Nanobody variants against a bacterial acylphosphatase

The target is a bacterial acylphosphatase: MTIIRVHLQIAGRVQGVGYRAFTHQQAQLQGLSGYVRNLADGRVEAVAEGSENAIEALIRACRRGPQLARVDQVQLRLLDATGEFSDFLIRR

The starting nanobody, numbered sequentially along its chain, is: QLQLVESGGGLVQAGGSMRLSCAASGFADIFRIGWHRQAPGKQRELVAKIIASSTSYDDSVKGRFTISRDNTKNTVYLQMNSLKVEDTAVYYCAALAVPGTPFNPYWGQGTQVTVSS

This is the structural model for those sequences.
Amino acid sequence: MTIIRVHLQIAGRVQGVGYRAFTHQQAQLQGLSGYVRNLADGRVEAVAEGSENAIEALIRACRRGPQLARVDQVQLRLLDATGEFSDFLIRR
Amino acid sequence: QLQLVESGGGLVQAGGSMRLSCAASGFADIFRIGWHRQAPGKQRELVAKIIASSTSYDDSVKGRFTISRDNTKNTVYLQMNSLKVEDTAVYYCAALAVPGTPFNPYWGQGTQVTVSS
């Protein structure tokens, strides 16, 4: 099965609302590897590798976000998978 | 304004070739793009798709059809060789992209391909 990589940048009220924990849970549910972190400008960054279906599900989840979040924008970039991640982590 | 415009369809004899084009405008962050077809009395079915640098094909067209993408023109092509009467259908371009709320496929209007024996 083809493994793809996505880079997401999420803008809105997305820090301090449980967004990274939400993303981590969704990525674990889908068996994805990669990371999620807060950016200094108030956005959230996520990088994930996995199957097409798993990545699609993560994108849908990230567009909704947890209850306290307001997701204003999601930017998406597809990349070739590198295989560098063994787990999905929350980073600082 | 998101828009998918298919072109290149028409009448062709069995064994012939045809190339379909899909021009995508207004799409920024395309996750998946490809071609589906709907034959008379049948449900719409996937023919070929591109996601990232990967292509995939329905078994019925593998080896005969080739999907390709020109990112400089934001255009996707379907080269159809060794056409059969059973390839007769309306061919639709479809894209799943951001922006898009909800995250659902966008469809073109379709282009008719008719293969005569």

All structures and binding outcomes described here are computed predictions rather than measurements.

The first trial makes the replacement p.Ile51Val in the nanobody's CDR2, and predicted affinity increases. Isoleucine and valine both rest against target Ile4 and Glu52, so the contacts do not explain the gain. Valine keeps the branched, nonpolar shape with one carbon fewer and may simply fit the space more easily. This variant becomes the baseline, the best design so far, on which further replacements are made.

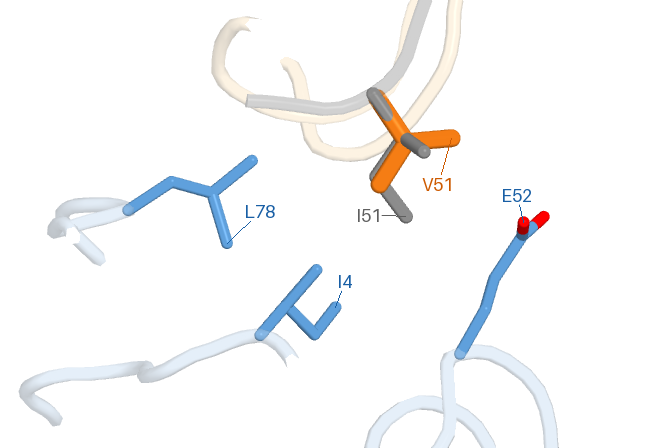
The p.Ile51Val site, with the old side chain gray, the new one orange, and target Ile4, Glu52 and Leu78 blue. Each close-up shows one of several predicted models, with close polar atoms joined by dashes; the description keeps to bonds found in a majority of the models.

With p.Ser54His, also in CDR2, the nanobody is predicted to bind more tightly. Serine only grazes target Thr2, whereas histidine lies against it. The larger ring probably fills a gap beside the target's N-terminal loop, and His54 joins the baseline.

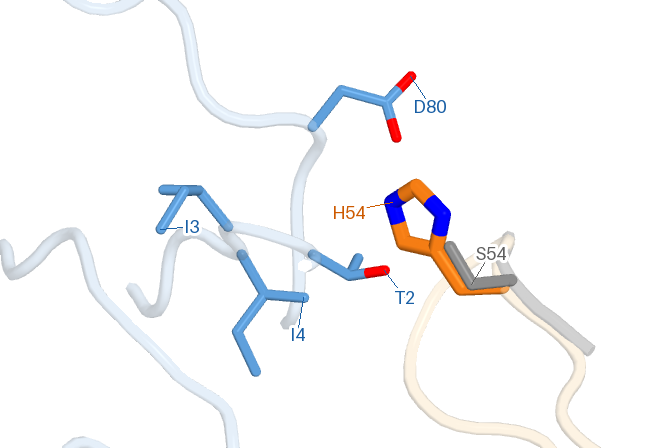
The p.Ser54His site with target Thr2, Ile3, Ile4 and Asp80.

Combining p.Ile30Leu in CDR1, p.Ser53Tyr in CDR2 and p.Leu96Ile in CDR3 makes predicted affinity fall sharply. Position 30 loses its faint contact with target Leu76, position 53 its hydrogen bond to target Asp80, and position 96 its packing against target Glu56. Elsewhere, binder Asp29 no longer bonds to the backbone of target Leu76, and binder Phe31 parts from target Ile4 and Ile55. This trial cannot divide the blame among the replacements, and none is kept.

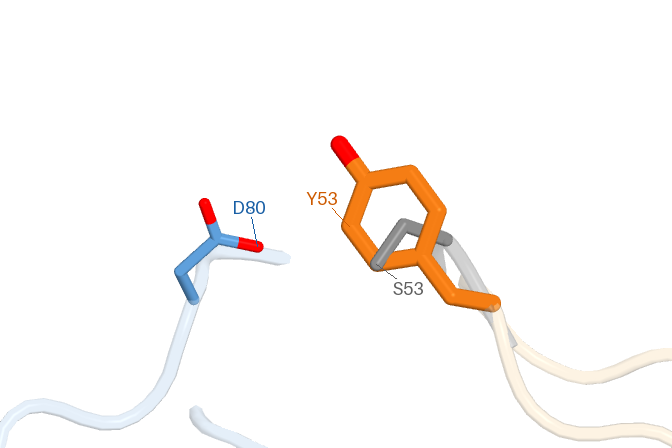
The p.Ser53Tyr site with target Asp80.

The CDR3 replacement p.Thr101Val leaves predicted affinity about the same. Valine, with a methyl in place of the hydroxyl, settles against target Arg63, which threonine only brushes. However, the hydrogen bond from binder Ser53 to target Asp80 disappears. The two changes may offset each other, and the baseline keeps Thr101.

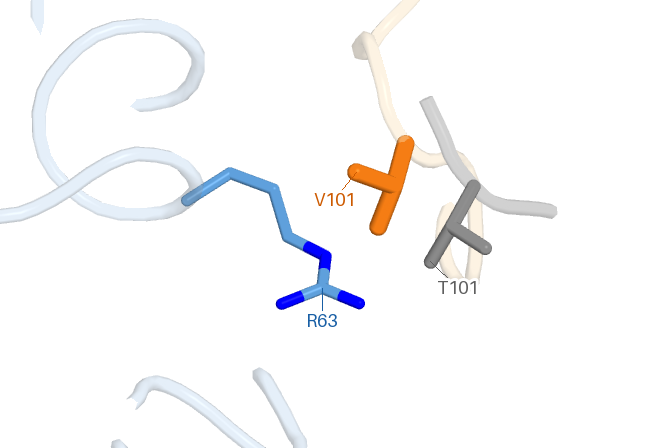
The p.Thr101Val site with target Arg63.

After p.Arg32Gly in CDR1, predicted binding is far weaker. Arginine forms salt bridges with Glu52 and Glu56, on successive turns of a target helix, and with glycine the complex cannot be modelled confidently. Losing the positive charge at this acidic patch is the likely cause, though a more flexible loop could contribute. Arg32 stays.

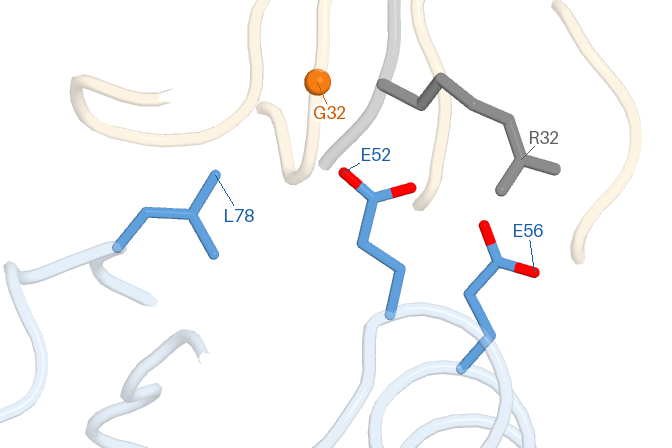
The p.Arg32Gly site with target Glu52, Glu56 and Leu78.

A trial of p.Pro99Ile in CDR3 shows essentially no change in predicted affinity. Neither residue is in steady contact with the target, and the loop appears not to depend on proline's rigid ring. The baseline is unchanged.

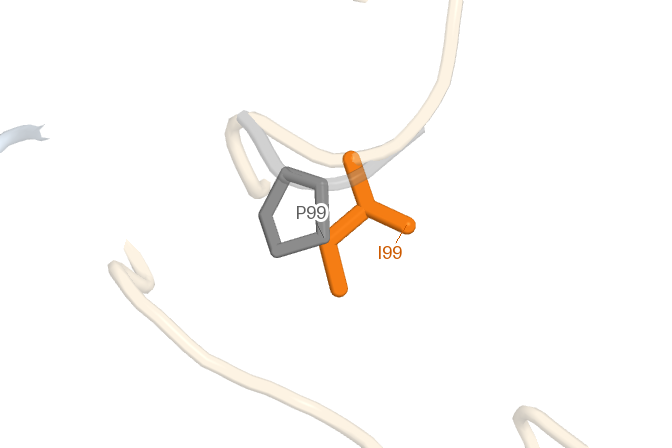
The p.Pro99Ile site, with no target residue near enough to draw.

Predicted affinity with p.His54Gly in CDR2 decreases steeply. The ring that lay against target Thr2 is gone, and the variant has no reliable modelled position on the target. Together with the comparison to serine, this suggests that a side chain reaching Thr2 is useful, although glycine may also loosen the loop. His54 is retained.

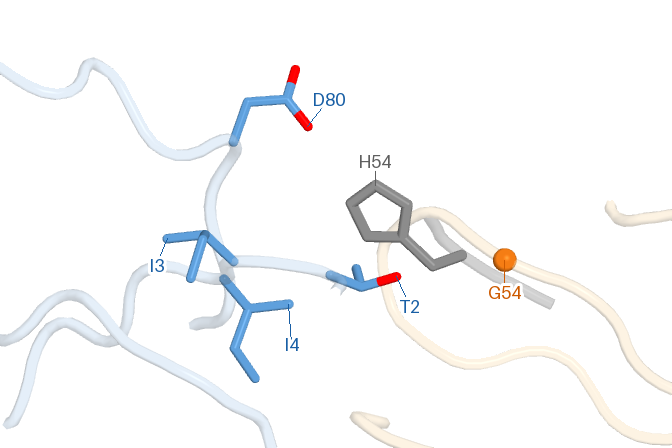
The p.His54Gly site with target Thr2, Ile3, Ile4 and Asp80.

When p.Phe31Val and p.Arg32His in CDR1 accompany p.Phe103Tyr in CDR3, the nanobody is predicted to bind much more weakly. In the baseline, binder Phe31 nestles among target Glu52, Ile55, Glu56 and Ile59 on the helix and Ile4 and Leu78 on the strands. Binder Arg32 supplies its salt bridges, and binder Phe103 lies along target Glu56, Ile59 and Arg60. The variant yields no trustworthy complex and is dropped. Valine's smaller bulk, histidine's shorter and mostly neutral side chain, and tyrosine's added hydroxyl could each play a part.

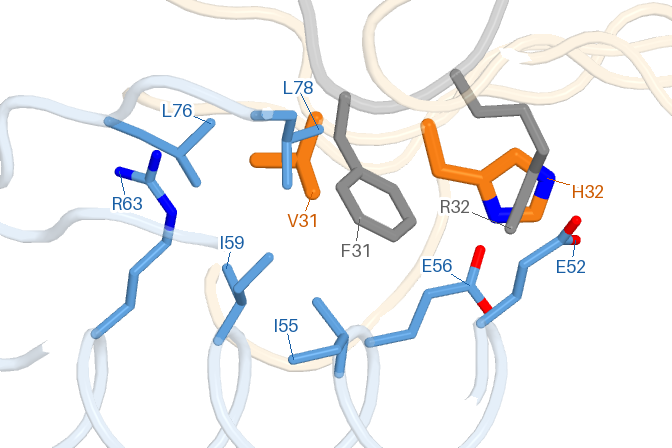
The p.Phe31Val and p.Arg32His sites with target Glu52, Ile55, Glu56, Ile59, Arg63, Leu76 and Leu78.

Making p.Val98Met, p.Pro99Ile and p.Pro105Asp together in CDR3 causes predicted affinity to rise. Methionine, like valine, contacts Val74 and Leu76 on a target strand, while binder positions 99 and 105 have no lasting target contact before or after. A new hydrogen bond joins the backbones of binder Gly100 and target Val74. A longer, more pliable side chain and the removal of two prolines may let the loop settle along the strand, but no single replacement can be credited. All three enter the baseline.

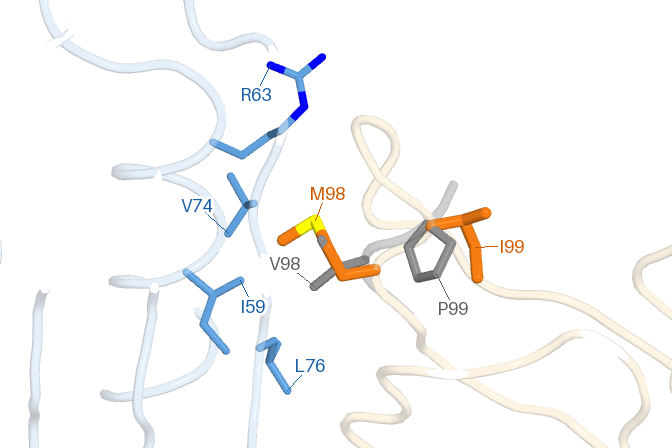
The p.Val98Met and p.Pro99Ile sites with target Ile59, Arg63, Val74 and Leu76.

With p.Phe103Leu in CDR3, predicted affinity decreases. Leucine preserves the packing against target Arg60 and the hydrogen bond from its own backbone to that residue, but no longer reaches target Ile59. Other parts of the loop let go too: binder Met98 leaves target Leu76, and binder Gly100 and Thr101 lose their backbone hydrogen bonds to target Val74 and Arg63, respectively. The aromatic ring seems to brace CDR3, and Phe103 stays.

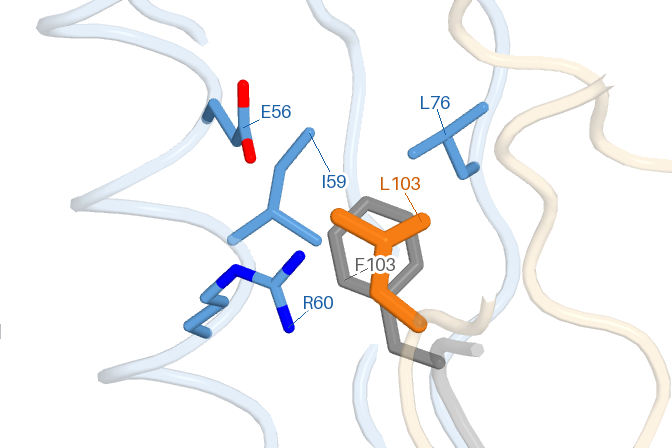
The p.Phe103Leu site with target Glu56, Ile59, Arg60 and Leu76.

Tried alone, p.Ile30Leu in CDR1 makes predicted binding far weaker. Isoleucine only skims target Leu76 and Leu78, and leucine skims just Leu78. Beyond that, binder Asp29 loses both its hydrogen bond and its packing with target Leu76. Binder Met98 leaves target Val74, though its backbone gains a hydrogen bond to target Arg63. Ile30 is kept, and its branching near the backbone probably helps shape CDR1. This replacement could account for much of the loss in the earlier combination, although that does not clear its companions.

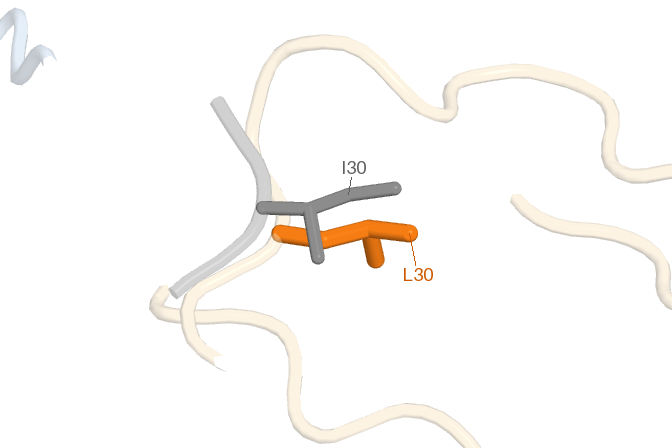
The p.Ile30Leu site, with no target residue within drawing range.

Next door, p.Asp29Leu makes predicted affinity fall a long way. Leucine still touches target Leu76, but its nonpolar side chain cannot reproduce aspartate's hydrogen bond to that residue's backbone. Binder Met98 also loses target Val74 and Leu76, and binder Gly100 loses its bond to Val74. A polar anchor here apparently helps hold both loops against the strand, and Asp29 remains.

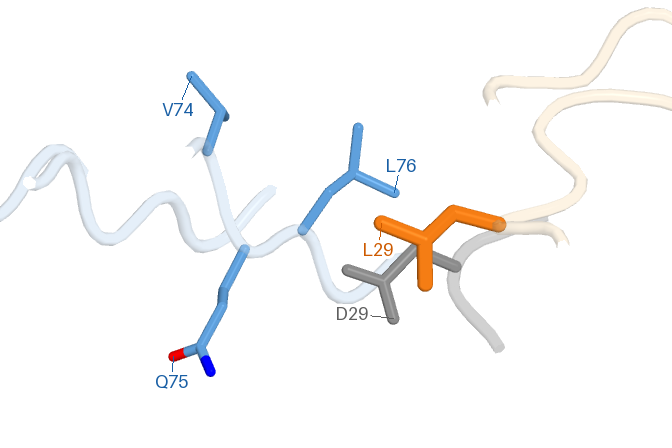
The p.Asp29Leu site with target Val74, Gln75 and Leu76.

Repeating p.Thr101Val in the altered CDR3 leaves predicted affinity roughly level. In this baseline threonine leans on target Arg63 and bonds to it through its own backbone, whereas valine lies against target Asp72 instead. The position seems able to change partners at little cost, and the replacement is not carried forward.

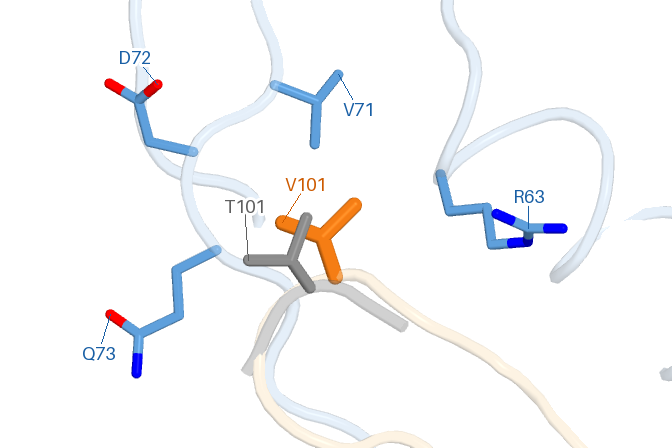
The p.Thr101Val site with target Arg63, Val71, Asp72 and Gln73.

A variant with p.Val51Lys and p.Ser53Lys in CDR2 and p.Gly100Ile in CDR3 is predicted to bind far more weakly. No dependable complex emerges to show what becomes of the original residues' contacts with target Ile4 and Glu52, Asp80, and Val74, respectively. Lysine may be too long for position 51 despite the nearby negative charge, and isoleucine may obstruct the close backbone approach that glycine allows. These effects cannot be separated, and the baseline stands.

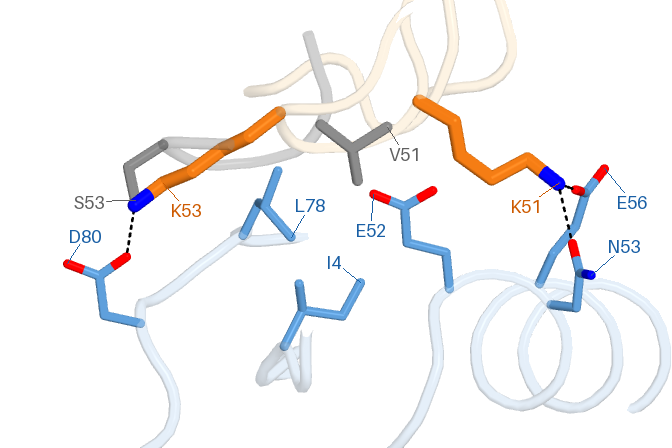
The p.Val51Lys and p.Ser53Lys sites with target Ile4, Glu52, Asn53, Glu56, Leu78 and Asp80.

For p.Asp29Asn, p.Val51Ile and p.Met98Leu, one in each CDR, predicted binding is weaker. Asparagine keeps the packing and hydrogen bond with target Leu76, isoleucine still meets target Ile4 and Glu52, and leucine still meets target Val74 and Leu76. The contacts therefore offer no explanation. The return to Ile51 reverses an earlier gain and plausibly contributes, while the effects of the other two remain unknown. None is adopted.

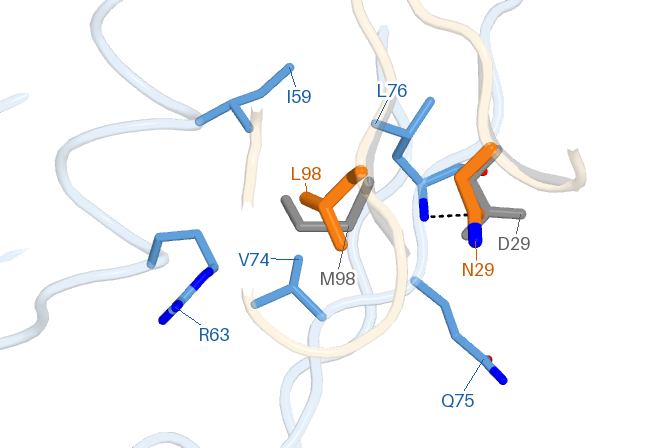
The p.Met98Leu and p.Asp29Asn sites with target Ile59, Arg63, Val74, Gln75 and Leu76.

Following p.Val51Phe in CDR2, predicted affinity decreases greatly. Valine fits against target Ile4 and Glu52, but the phenylalanine variant cannot be placed with confidence. Since isoleucine also ranks below valine, limited room is the simplest reading. Val51 stays.

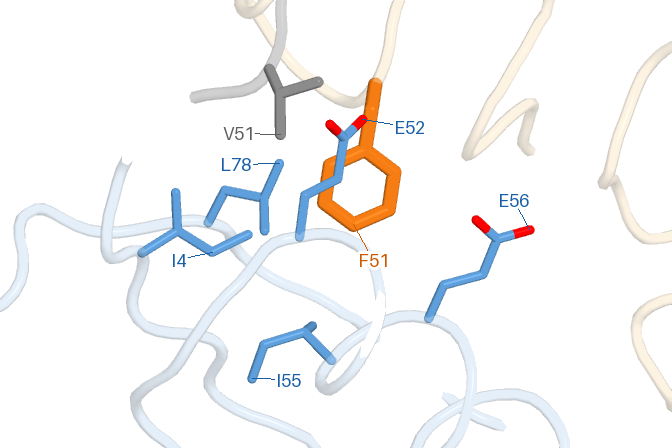
The p.Val51Phe site with target Ile4, Glu52, Ile55, Glu56 and Leu78.

The CDR2 replacement p.Ser53Arg gives much the same predicted affinity. Serine's hydrogen bond to Asp80, in a target loop, gives way to a salt bridge and packing with the same residue. The cost of ordering a long side chain and stripping water from the charges may cancel the benefit. The baseline keeps Ser53.

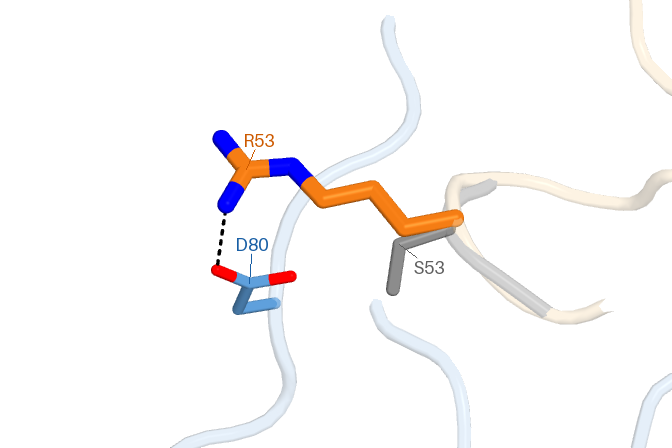
The p.Ser53Arg site with target Asp80.

With p.Ala52Leu in CDR2, predicted affinity falls sharply. Alanine's methyl group sits against Leu78 on a target strand, and the leucine variant's arrangement on the target is uncertain. The larger side chain probably crowds a close fit, and Ala52 is retained.

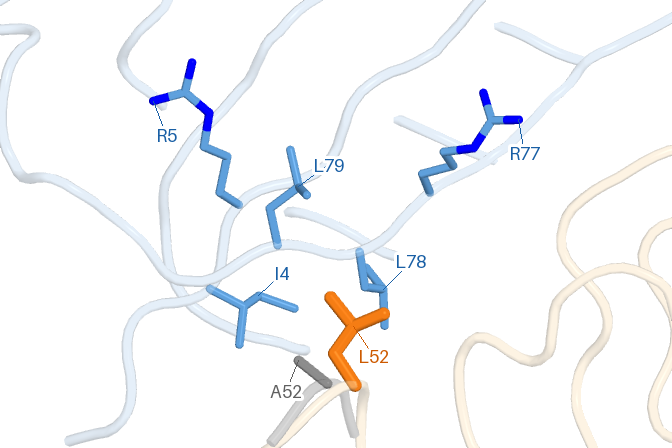
The p.Ala52Leu variant laid onto the baseline's pose, with target Ile4, Arg5, Arg77, Leu78 and Leu79.

The best design overall carries p.Ile51Val, p.Ser54His, p.Val98Met, p.Pro99Ile and p.Pro105Asp. It is predicted to bind far more tightly than the starting nanobody, and its interface is modelled with confidence.

Its sequence is: QLQLVESGGGLVQAGGSMRLSCAASGFADIFRIGWHRQAPGKQRELVAKIVASHTSYDDSVKGRFTISRDNTKNTVYLQMNSLKVEDTAVYYCAALAMIGTPFNDYWGQGTQVTVSS

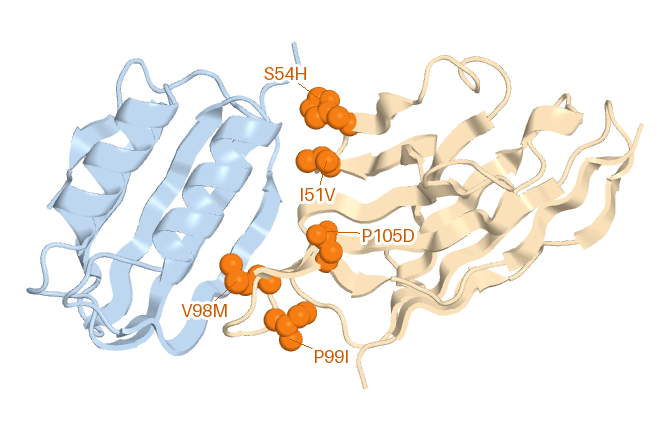
The whole final complex, with the target pale blue, the binder pale orange, and side chains that differ from the start as orange spheres.

The predictions favor a binder that grips both the target's helix and the neighboring strands. On the helix side, that means a large nonpolar side chain like binder Phe31, positive charge from binder Arg32 facing target Glu52 and Glu56, and the ring of binder Phe103 against target Ile59 and Arg60. Binder Lys49 adds a salt bridge to target Glu52 and binder Leu96 rests on target Glu56, although these two, like Phe31, are never varied alone.

Along the strand bearing target Val74 and Leu76, the favored binder has a hydrogen-bonding aspartate at 29, isoleucine at 30, a nonpolar residue such as methionine at 98, and a backbone that comes close at Gly100. In CDR2, the predictions prefer small residues, valine at 51 and alanine at 52, with histidine at 54 reaching target Thr2. Binder positions 53, 99 and 101 tolerate the single replacements tried. The changes to avoid are added bulk at 51 or 52, glycine at 32 or 54, and leucine at 29, 30 or 103.